# Reading a nanobody interface, one step at a time

The target is an archaeal protein containing a thiamine-binding protein domain, and its sequence here may cover only that domain.

Target sequence: MVSIAEFSIHPIGTGTSVGKYVKRALQAISKIDGLEYQVTAMATILEAKDVQTILRAVEASHSALRAMGGKRISSTLRIDERPGKPRTMSDKTESLEY

The site runs from a helix carrying Lys23, Leu26, Gln27, Ser30 and Lys31, through a loop, onto the strand from Glu36 to Val39. Nearby lie Val2, Glu47, Ala48 and Lys49. The binder is a nanobody of 116 residues, with three recognition loops, CDR1 to CDR3.

Starting design: QVQLVESGGGLVRTGGSLRLSCAASGSTSDFRNMKWYRQAPGLQREWIATIPRNDANVYASSVEGRFTGSRENEETVYLYLNNLEPEDTAVYYCEVLLLSNLRQYWGQGTQVTVSS

Folding the sequences together gives this model.
């Protein structure tokens, strides 16, 4: 039960210094339980228990950029929702091949 | 079984520095972010740093510029505490989330005390 997303966010019309905005978004994301991030060259990868947690990260990122004075904010999100292993041993049906 | 052990805390004067360590064992190849939190007496636990596998560290505003994290490997993360102030007095914890079982794991904590 894991959702993975490619996420990017930037303000429009604020010049070339987008790194500080991304850092502030990651601060907001770090406060969300059940969510991890990894920065790549092209995007931030989010991993979370469910889609709802991913969407909370997107909302928090927009709020963080808005608080920094971002007036027009653009983001992209692509989600891969994966059926995951349940948290207990009662998920034996997932390990059976028939 | 995941275990986390913090160390490096102690008593230091205002303006001093400390290096905290978090040593992890069990399932360490599955760790992504390792985080630092602190809890002062009577207060809620406060997030202070996230140390991913790459150089995309982030810090709470209260410690940004004074605290620096680094990750030696999958098993060990450090937190360098500089220009310490009495309000930094707290028990410091490291934490990981293991997404394979959706469980958070915490260390027992290391006490940092900053005297005026």

Numbering is sequential along each chain and follows no antibody scheme. Every structure and every change in binding is computed, not measured. Each step alters the working design, the best binder so far.

## Step 1: position 35

Problem: Is changing lysine 35 to serine, in CDR1, expected to gain or lose affinity?

Solution: It is predicted to lose a great deal. The binder's Lys35 donates a hydrogen bond to the backbone of the target's Ser30, and serine is probably too short to do so. The variant has no reliable modelled pose, so that explanation is tentative.

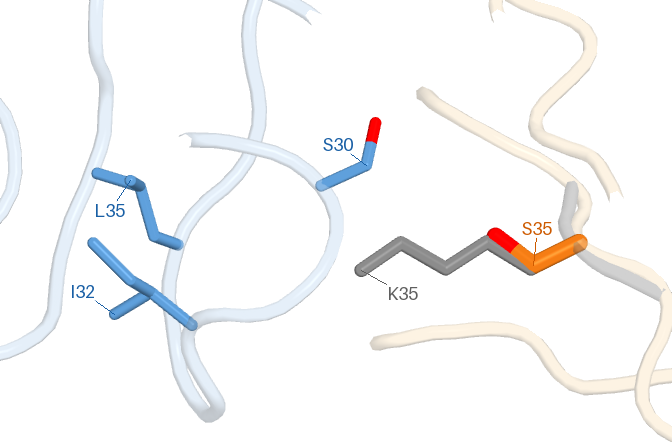
Lysine 35 to serine, laid onto the earlier pose, with the old side chain gray, the new one orange and target Ser30, Ile32 and Leu35 blue. Throughout, dashed lines are the polar contacts of just the one model drawn; the text follows the consensus of the predictions, so the two can differ.

## Step 2: position 50

Problem: Is threonine 50 to serine, in CDR2, worth making?

Solution: Probably not; binding is predicted to fall sharply. The binder's Thr50 hydrogen-bonds to the target's Ser30 and rests against its Tyr37. Serine keeps the bond but loses the packing, presumably for want of a methyl group. The pose shifts, and the binder's Pro52 and Ala56 lose their contacts too.

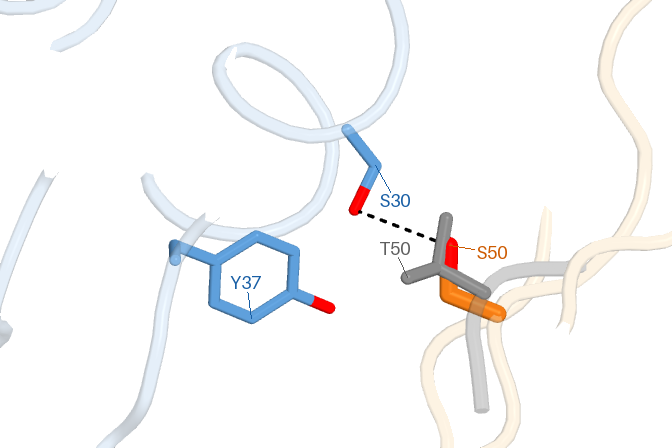
Threonine 50 to serine, with target Ser30 and Tyr37.

## Step 3: position 57

Problem: A colleague expects asparagine 57 to methionine, in CDR2, to weaken binding. Do the predictions agree?

Solution: No, predicted binding is comparable, and the working design stands. Asparagine only grazes the target's Tyr37, and methionine only grazes its Lys23. The position seems too peripheral for this swap to matter.

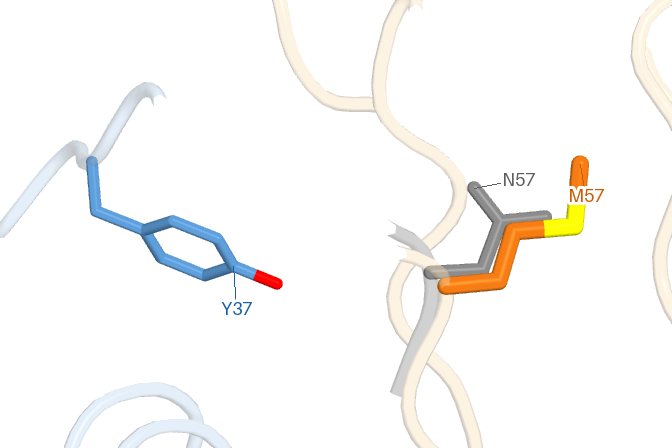
Asparagine 57 to methionine, with target Tyr37.

## Step 4: positions 33 and 59

Problem: How do asparagine 33 to valine, in CDR1, and tyrosine 59 to serine, in CDR2, together change binding?

Solution: They are predicted to erode it severely. Valine still lies against the target's Glu36, but cannot make asparagine's hydrogen bond to the backbone of target Tyr37. The binder's Ser59 keeps the main-chain bond to target Gln27. Position 33 is the natural suspect, though the pair cannot be separated here.

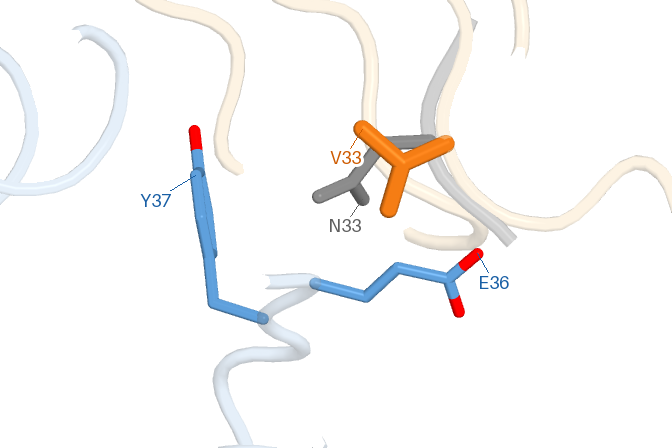
Asparagine 33 to valine, with target Glu36 and Tyr37.

## Step 5: position 33

Problem: What affinity change is expected for asparagine 33 to alanine?

Solution: A large decrease is expected. Alanine gives up the bond to the target's Tyr37 backbone and hardly reaches its Glu36. With this position isolated, we can infer that asparagine's amide is valuable, as it pairs with an exposed backbone group on the target's strand.

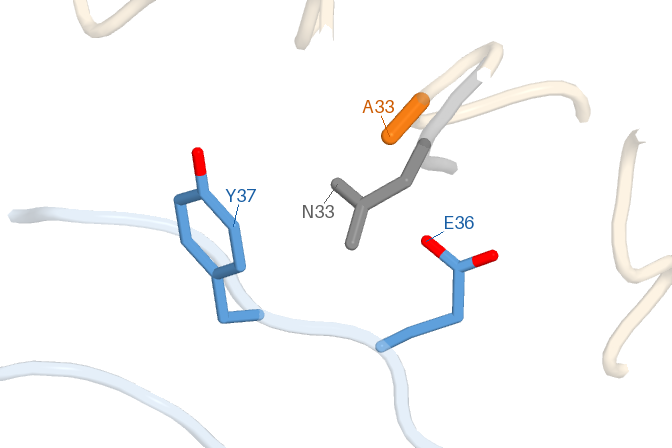
Asparagine 33 to alanine, with target Glu36 and Tyr37.

## Step 6: position 50

Problem: Is threonine 50 to phenylalanine predicted to gain or lose affinity?

Solution: It is predicted to lose heavily. Phenylalanine has no hydroxyl for the target's Ser30, and its ring may crowd the target's Tyr37. No dependable pose emerges to confirm either idea.

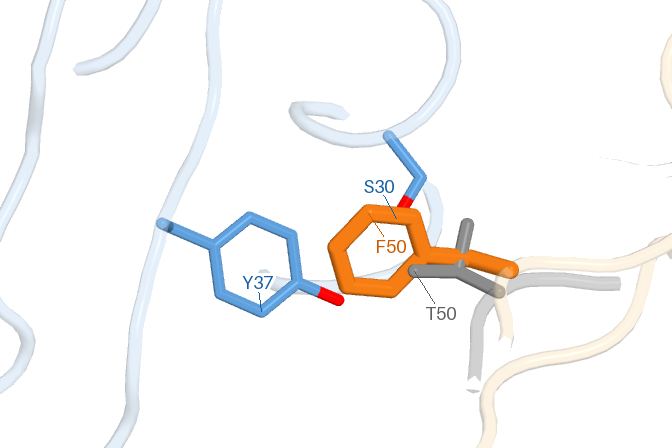
Threonine 50 to phenylalanine, with target Ser30 and Tyr37.

## Step 7: position 99

Problem: Consider leucine 99 to tyrosine, in CDR3. Is it worth it?

Solution: Probably not; binding is predicted to fall. Both side chains lie against the target's Glu47, and tyrosine's hydroxyl finds no new partner. The contacts do not explain the loss.

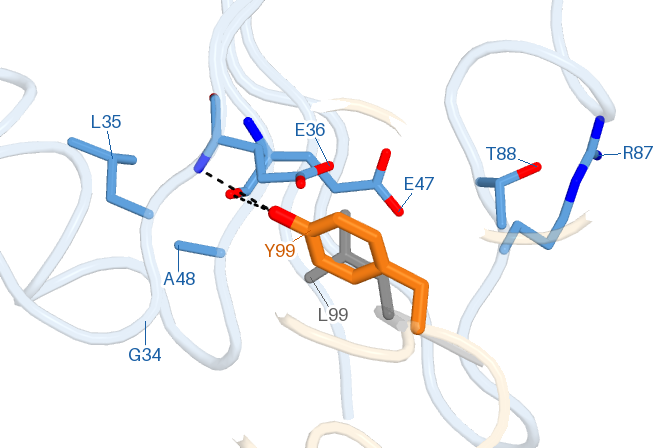
Leucine 99 to tyrosine, with target residues including Glu36 and Glu47.

## Step 8: positions 33 and 58

Problem: A colleague expects asparagine 33 to glutamine, with valine 58 to leucine in CDR2, to weaken binding. Do the predictions agree?

Solution: Yes, predicted binding is far weaker. Glutamine bonds to the target's Glu36 through its own main chain, but misses the Tyr37 backbone. Leucine keeps valine's packing on target Leu26 and Gln27 and adds Tyr37, while the binder's Pro52 and Ala56 lose contact. An amide may need the right reach, though either replacement could be responsible.

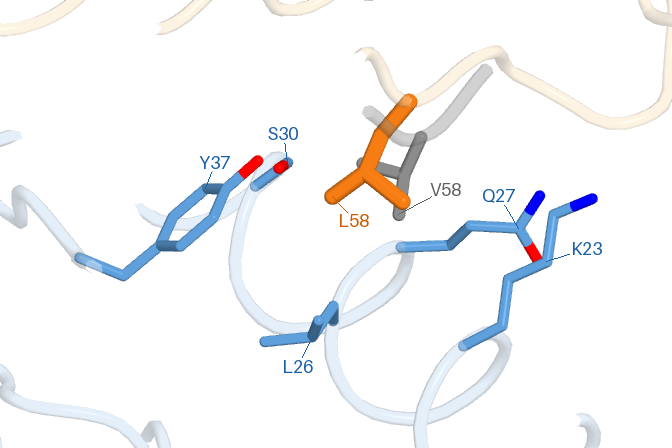
Valine 58 to leucine, with target residues including Leu26, Gln27 and Tyr37.

## Step 9: position 59

Problem: What does tyrosine 59 to arginine do to binding?

Solution: It is predicted to erode it badly. The binder's Tyr59 bonds to the target's Gln27 through its main chain, which arginine could also do, yet the variant has no trustworthy pose. The ring may support the nanobody's local shape, but the contacts cannot tell us.

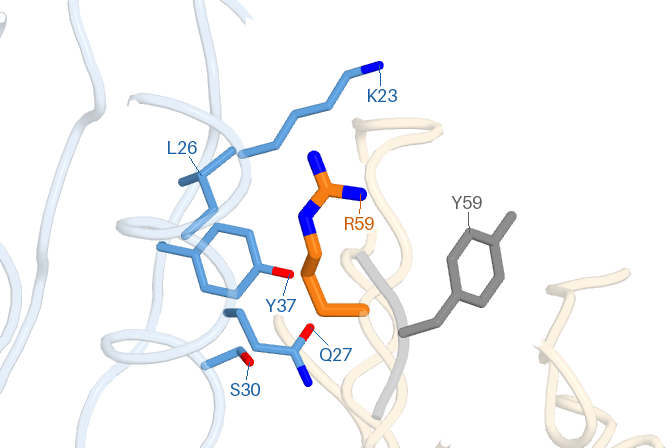
Tyrosine 59 to arginine, with target residues including Lys23 and Gln27.

## Step 10: position 32

Problem: What is the expected affinity change for arginine 32 to glutamate, in CDR1?

Solution: A decrease is expected. The binder's Arg32 leans on the target's Glu36 and forms a salt bridge with its Glu47. Glutamate lies against target Gln38 instead, and the binder's Pro52 and Ala56 lose their hold. Negative charge probably suits this acidic patch poorly.

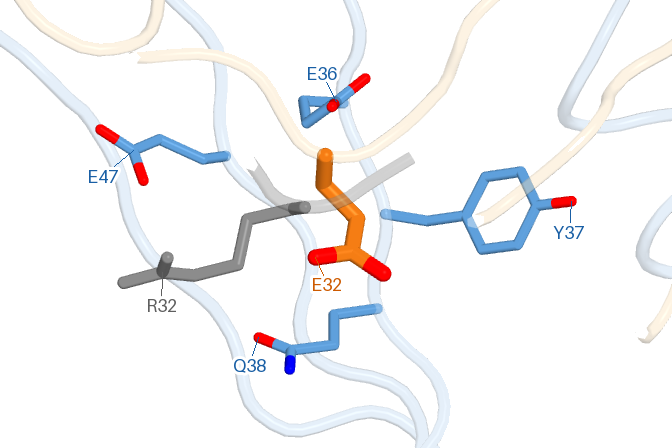
Arginine 32 to glutamate, with target Glu36, Tyr37, Gln38 and Glu47.

## Step 11: positions 98 and 102

Problem: Are leucine 98 to aspartate and leucine 102 to phenylalanine, both in CDR3, expected to gain or lose affinity?

Solution: They are predicted to gain it, and both enter the working design. Position 98 makes no lasting target contact before or after. At 102, leucine meets only the target's Lys49, whereas phenylalanine also covers its Val2, Glu47 and Ala48. The binder's Gln104 gains a hydrogen bond to target Asp33. A broad ring covering more nonpolar surface is a plausible cause, but Asp98 may contribute indirectly.

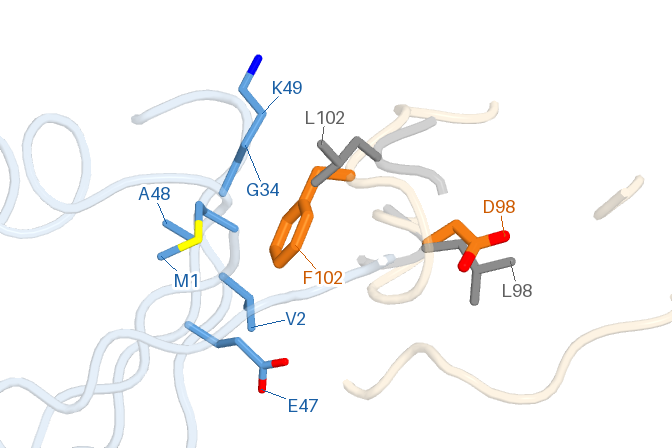
Leucine 102 to phenylalanine and leucine 98 to aspartate, with target residues including Val2, Glu47, Ala48 and Lys49.

## Step 12: positions 33 and 58

Problem: Is it worth pairing asparagine 33 to tryptophan with valine 58 to leucine?

Solution: Probably not; a steep fall in binding is predicted. Tryptophan spreads over the target's Glu36, Tyr37 and Gln38, but the position's hydrogen bonds vanish. Leucine trades target Gln27 for Tyr37. The pose shifts, and the binder's Thr50 comes away from that tyrosine. Added bulk seems a poor substitute for fit, whichever replacement matters more.

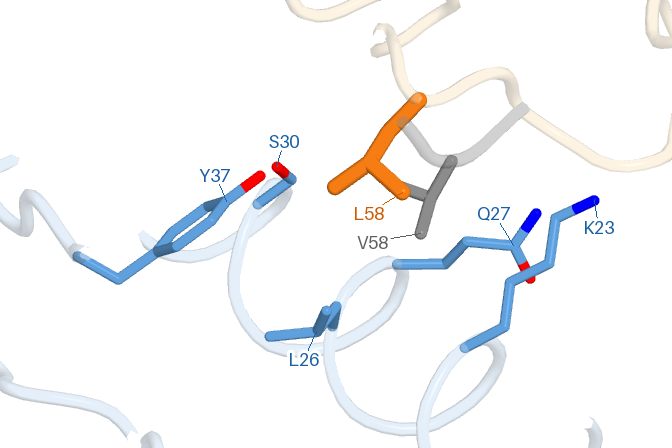
Valine 58 to leucine, with target residues including Leu26, Gln27 and Tyr37.

## Step 13: positions 99 and 104

Problem: A colleague expects leucine 99 to arginine, with glutamine 104 to proline in CDR3, to weaken binding. Do the predictions agree?

Solution: No, predicted binding is comparable, and neither is kept. Arginine turns leucine's packing against the target's Glu36 and Glu47 into salt bridges. Proline abandons glutamine's bond and packing with target Asp33. A gain and a loss may cancel, or both may be minor.

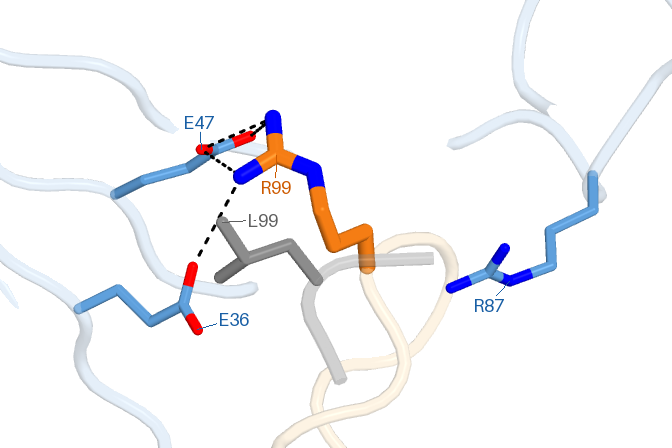
Leucine 99 to arginine, with target Glu36, Glu47 and Arg87.

## Step 14: position 56

Problem: How does alanine 56 to proline, in CDR2, change binding?

Solution: It is predicted to leave binding about as it is, and is not kept. Alanine's main-chain bond to the target's Tyr37 and its packing on Val39 both disappear. Meanwhile the binder's Asp55 takes over from Asn54 in bonding to the backbone of target Val39. This stretch appears able to rearrange at little cost.

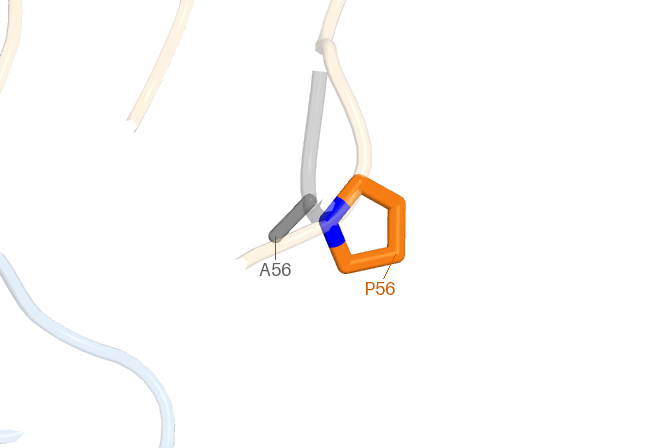
Alanine 56 to proline, with the old binder laid onto the new pose and no target residue near enough to draw.

## Step 15: position 50

Problem: What affinity change is expected for threonine 50 to glutamine?

Solution: A large decrease is expected. Glutamine keeps the bond to the target's Ser30 and the packing on Tyr37. It also presses against Ser30, while the binder's Lys35 loses its own packing there and bonds to the backbone of target Ile32. The longer chain may disturb its neighbor, but the contacts hardly explain so large a loss.

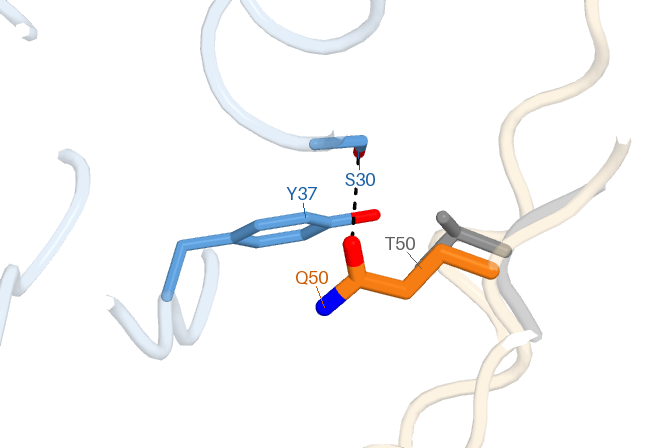
Threonine 50 to glutamine, with target Ser30 and Tyr37.

## Step 16: position 50

Problem: Is threonine 50 to histidine expected to gain or lose affinity?

Solution: It is predicted to lose it. Histidine keeps threonine's partners and adds a hydrogen bond to the target's Glu36. However, the binder's Asn33 loses its bonds to target Glu36 and Tyr37. The new bond seems to come at the expense of better ones.

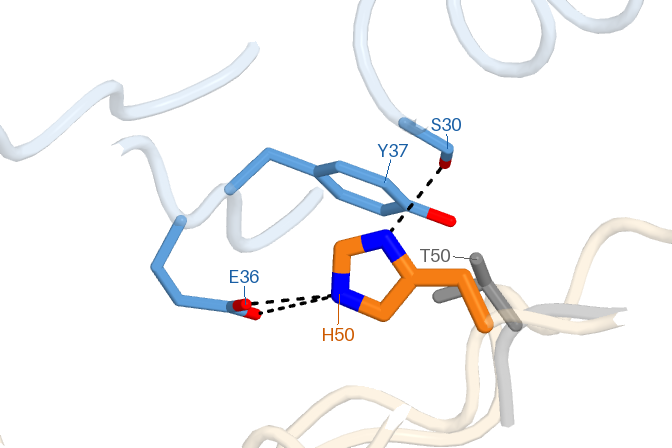
Threonine 50 to histidine, with target Ser30, Glu36 and Tyr37.

## Step 17: position 50

Problem: Is threonine 50 to serine worth making in the present working design?

Solution: Probably not; binding is predicted to fall, though less steeply than in step 2. Serine now keeps both the bond to the target's Ser30 and the packing on Tyr37, but the binder's Lys35 and Ala56 each lose a contact. Since smaller and larger residues all fare worse, threonine's compact, branched shape probably fits best.

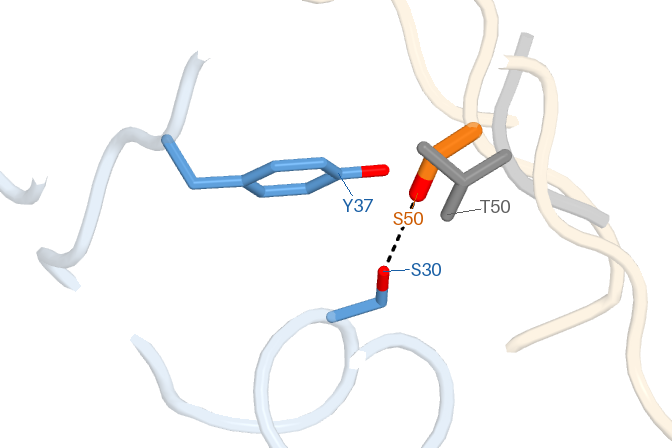
Threonine 50 to serine, with target Ser30 and Tyr37.

## Step 18: positions 33 and 54

Problem: A colleague expects asparagine 33 to isoleucine, with asparagine 54 to arginine in CDR2, to weaken binding. Do the predictions agree?

Solution: Yes, predicted binding is weaker. Isoleucine lies against the target's Glu36 and Tyr37 but cannot bond to the Tyr37 backbone. Arginine makes no lasting contact, leaving the binder's Asp55 to bond to target Val39. The effects are not separable, but every replacement at position 33 has lost that same Tyr37 bond.

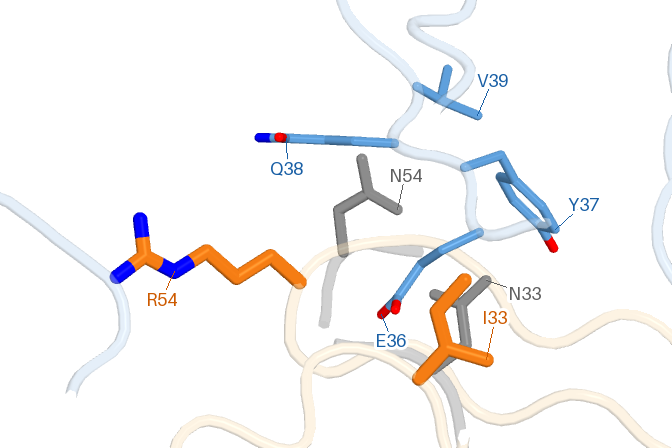
Asparagine 33 to isoleucine and asparagine 54 to arginine, with target Glu36, Tyr37, Gln38 and Val39.

## Step 19: position 55

Problem: Briefly, what does aspartate 55 to serine, in CDR2, do to binding?

Solution: It is predicted to boost it, and Ser55 joins the working design. Aspartate has no lasting target contact, and serine merely brushes the target's Val39. The binder's Leu97 gains packing on target Glu36, while its Asn54 and Ala56 let go of the strand. Shedding a negative charge may help, but the contacts do not account for the gain.

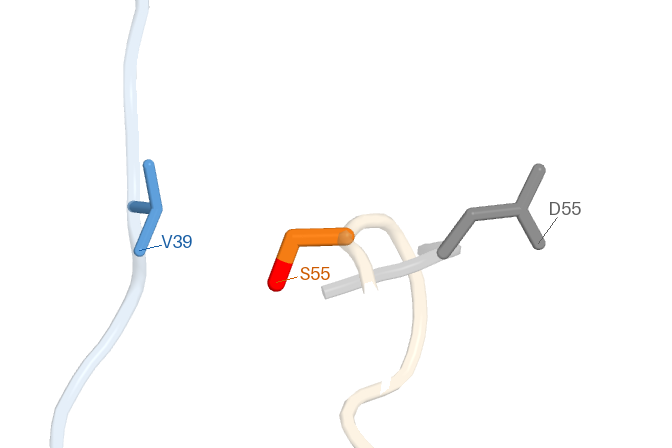
Aspartate 55 to serine, with target Val39 and the old binder laid onto the new pose.

## The final design

The best design overall carries leucine 98 to aspartate, leucine 102 to phenylalanine and aspartate 55 to serine. It is predicted to bind far better than the start, and its modelled interface is a confident one.

Final design: QVQLVESGGGLVRTGGSLRLSCAASGSTSDFRNMKWYRQAPGLQREWIATIPRNSANVYASSVEGRFTGSRENEETVYLYLNNLEPEDTAVYYCEVLDLSNFRQYWGQGTQVTVSS

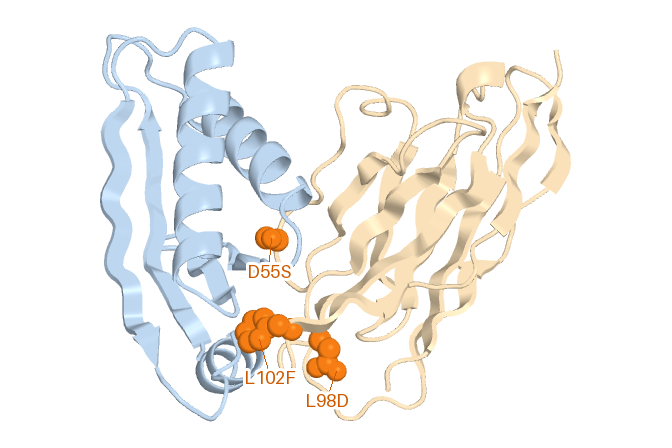
The whole final complex, with the target pale blue, the binder pale orange and side chains that differ from the start as orange spheres.

## What this target wants from a binder

At the center, the predictions favor precisely sized polar side chains. The binder's Asn33 offers a short amide to the target's Glu36 and Tyr37 backbone, Lys35 reaches the backbone of target Ser30, and Thr50 bonds to that serine while resting on Tyr37.

Along the target's helix, the modelled interface uses the binder's aromatic Trp47 and compact Val58 for packing, Tyr59 for a main-chain bond to target Gln27, and Glu64 for a salt bridge with target Lys23. In CDR3, the predictions favor aromatic Phe102, tested only alongside Asp98, over the target's Val2, Glu47, Ala48 and Lys49. The binder's Leu97 and Leu99 lie against target Glu36, and its Gln104 bonds to target Asp33.

In the binder, positions 56 and 57 appear tolerant, and serine is favored over aspartate at 55. The predictions argue against shortening Lys35, replacing Asn33 or Thr50, and placing glutamate at 32, arginine at 59 or tyrosine at 99. Above all, they disfavor new contacts that come at the cost of the hydrogen bonds and close fit around the target's Ser30 and Tyr37.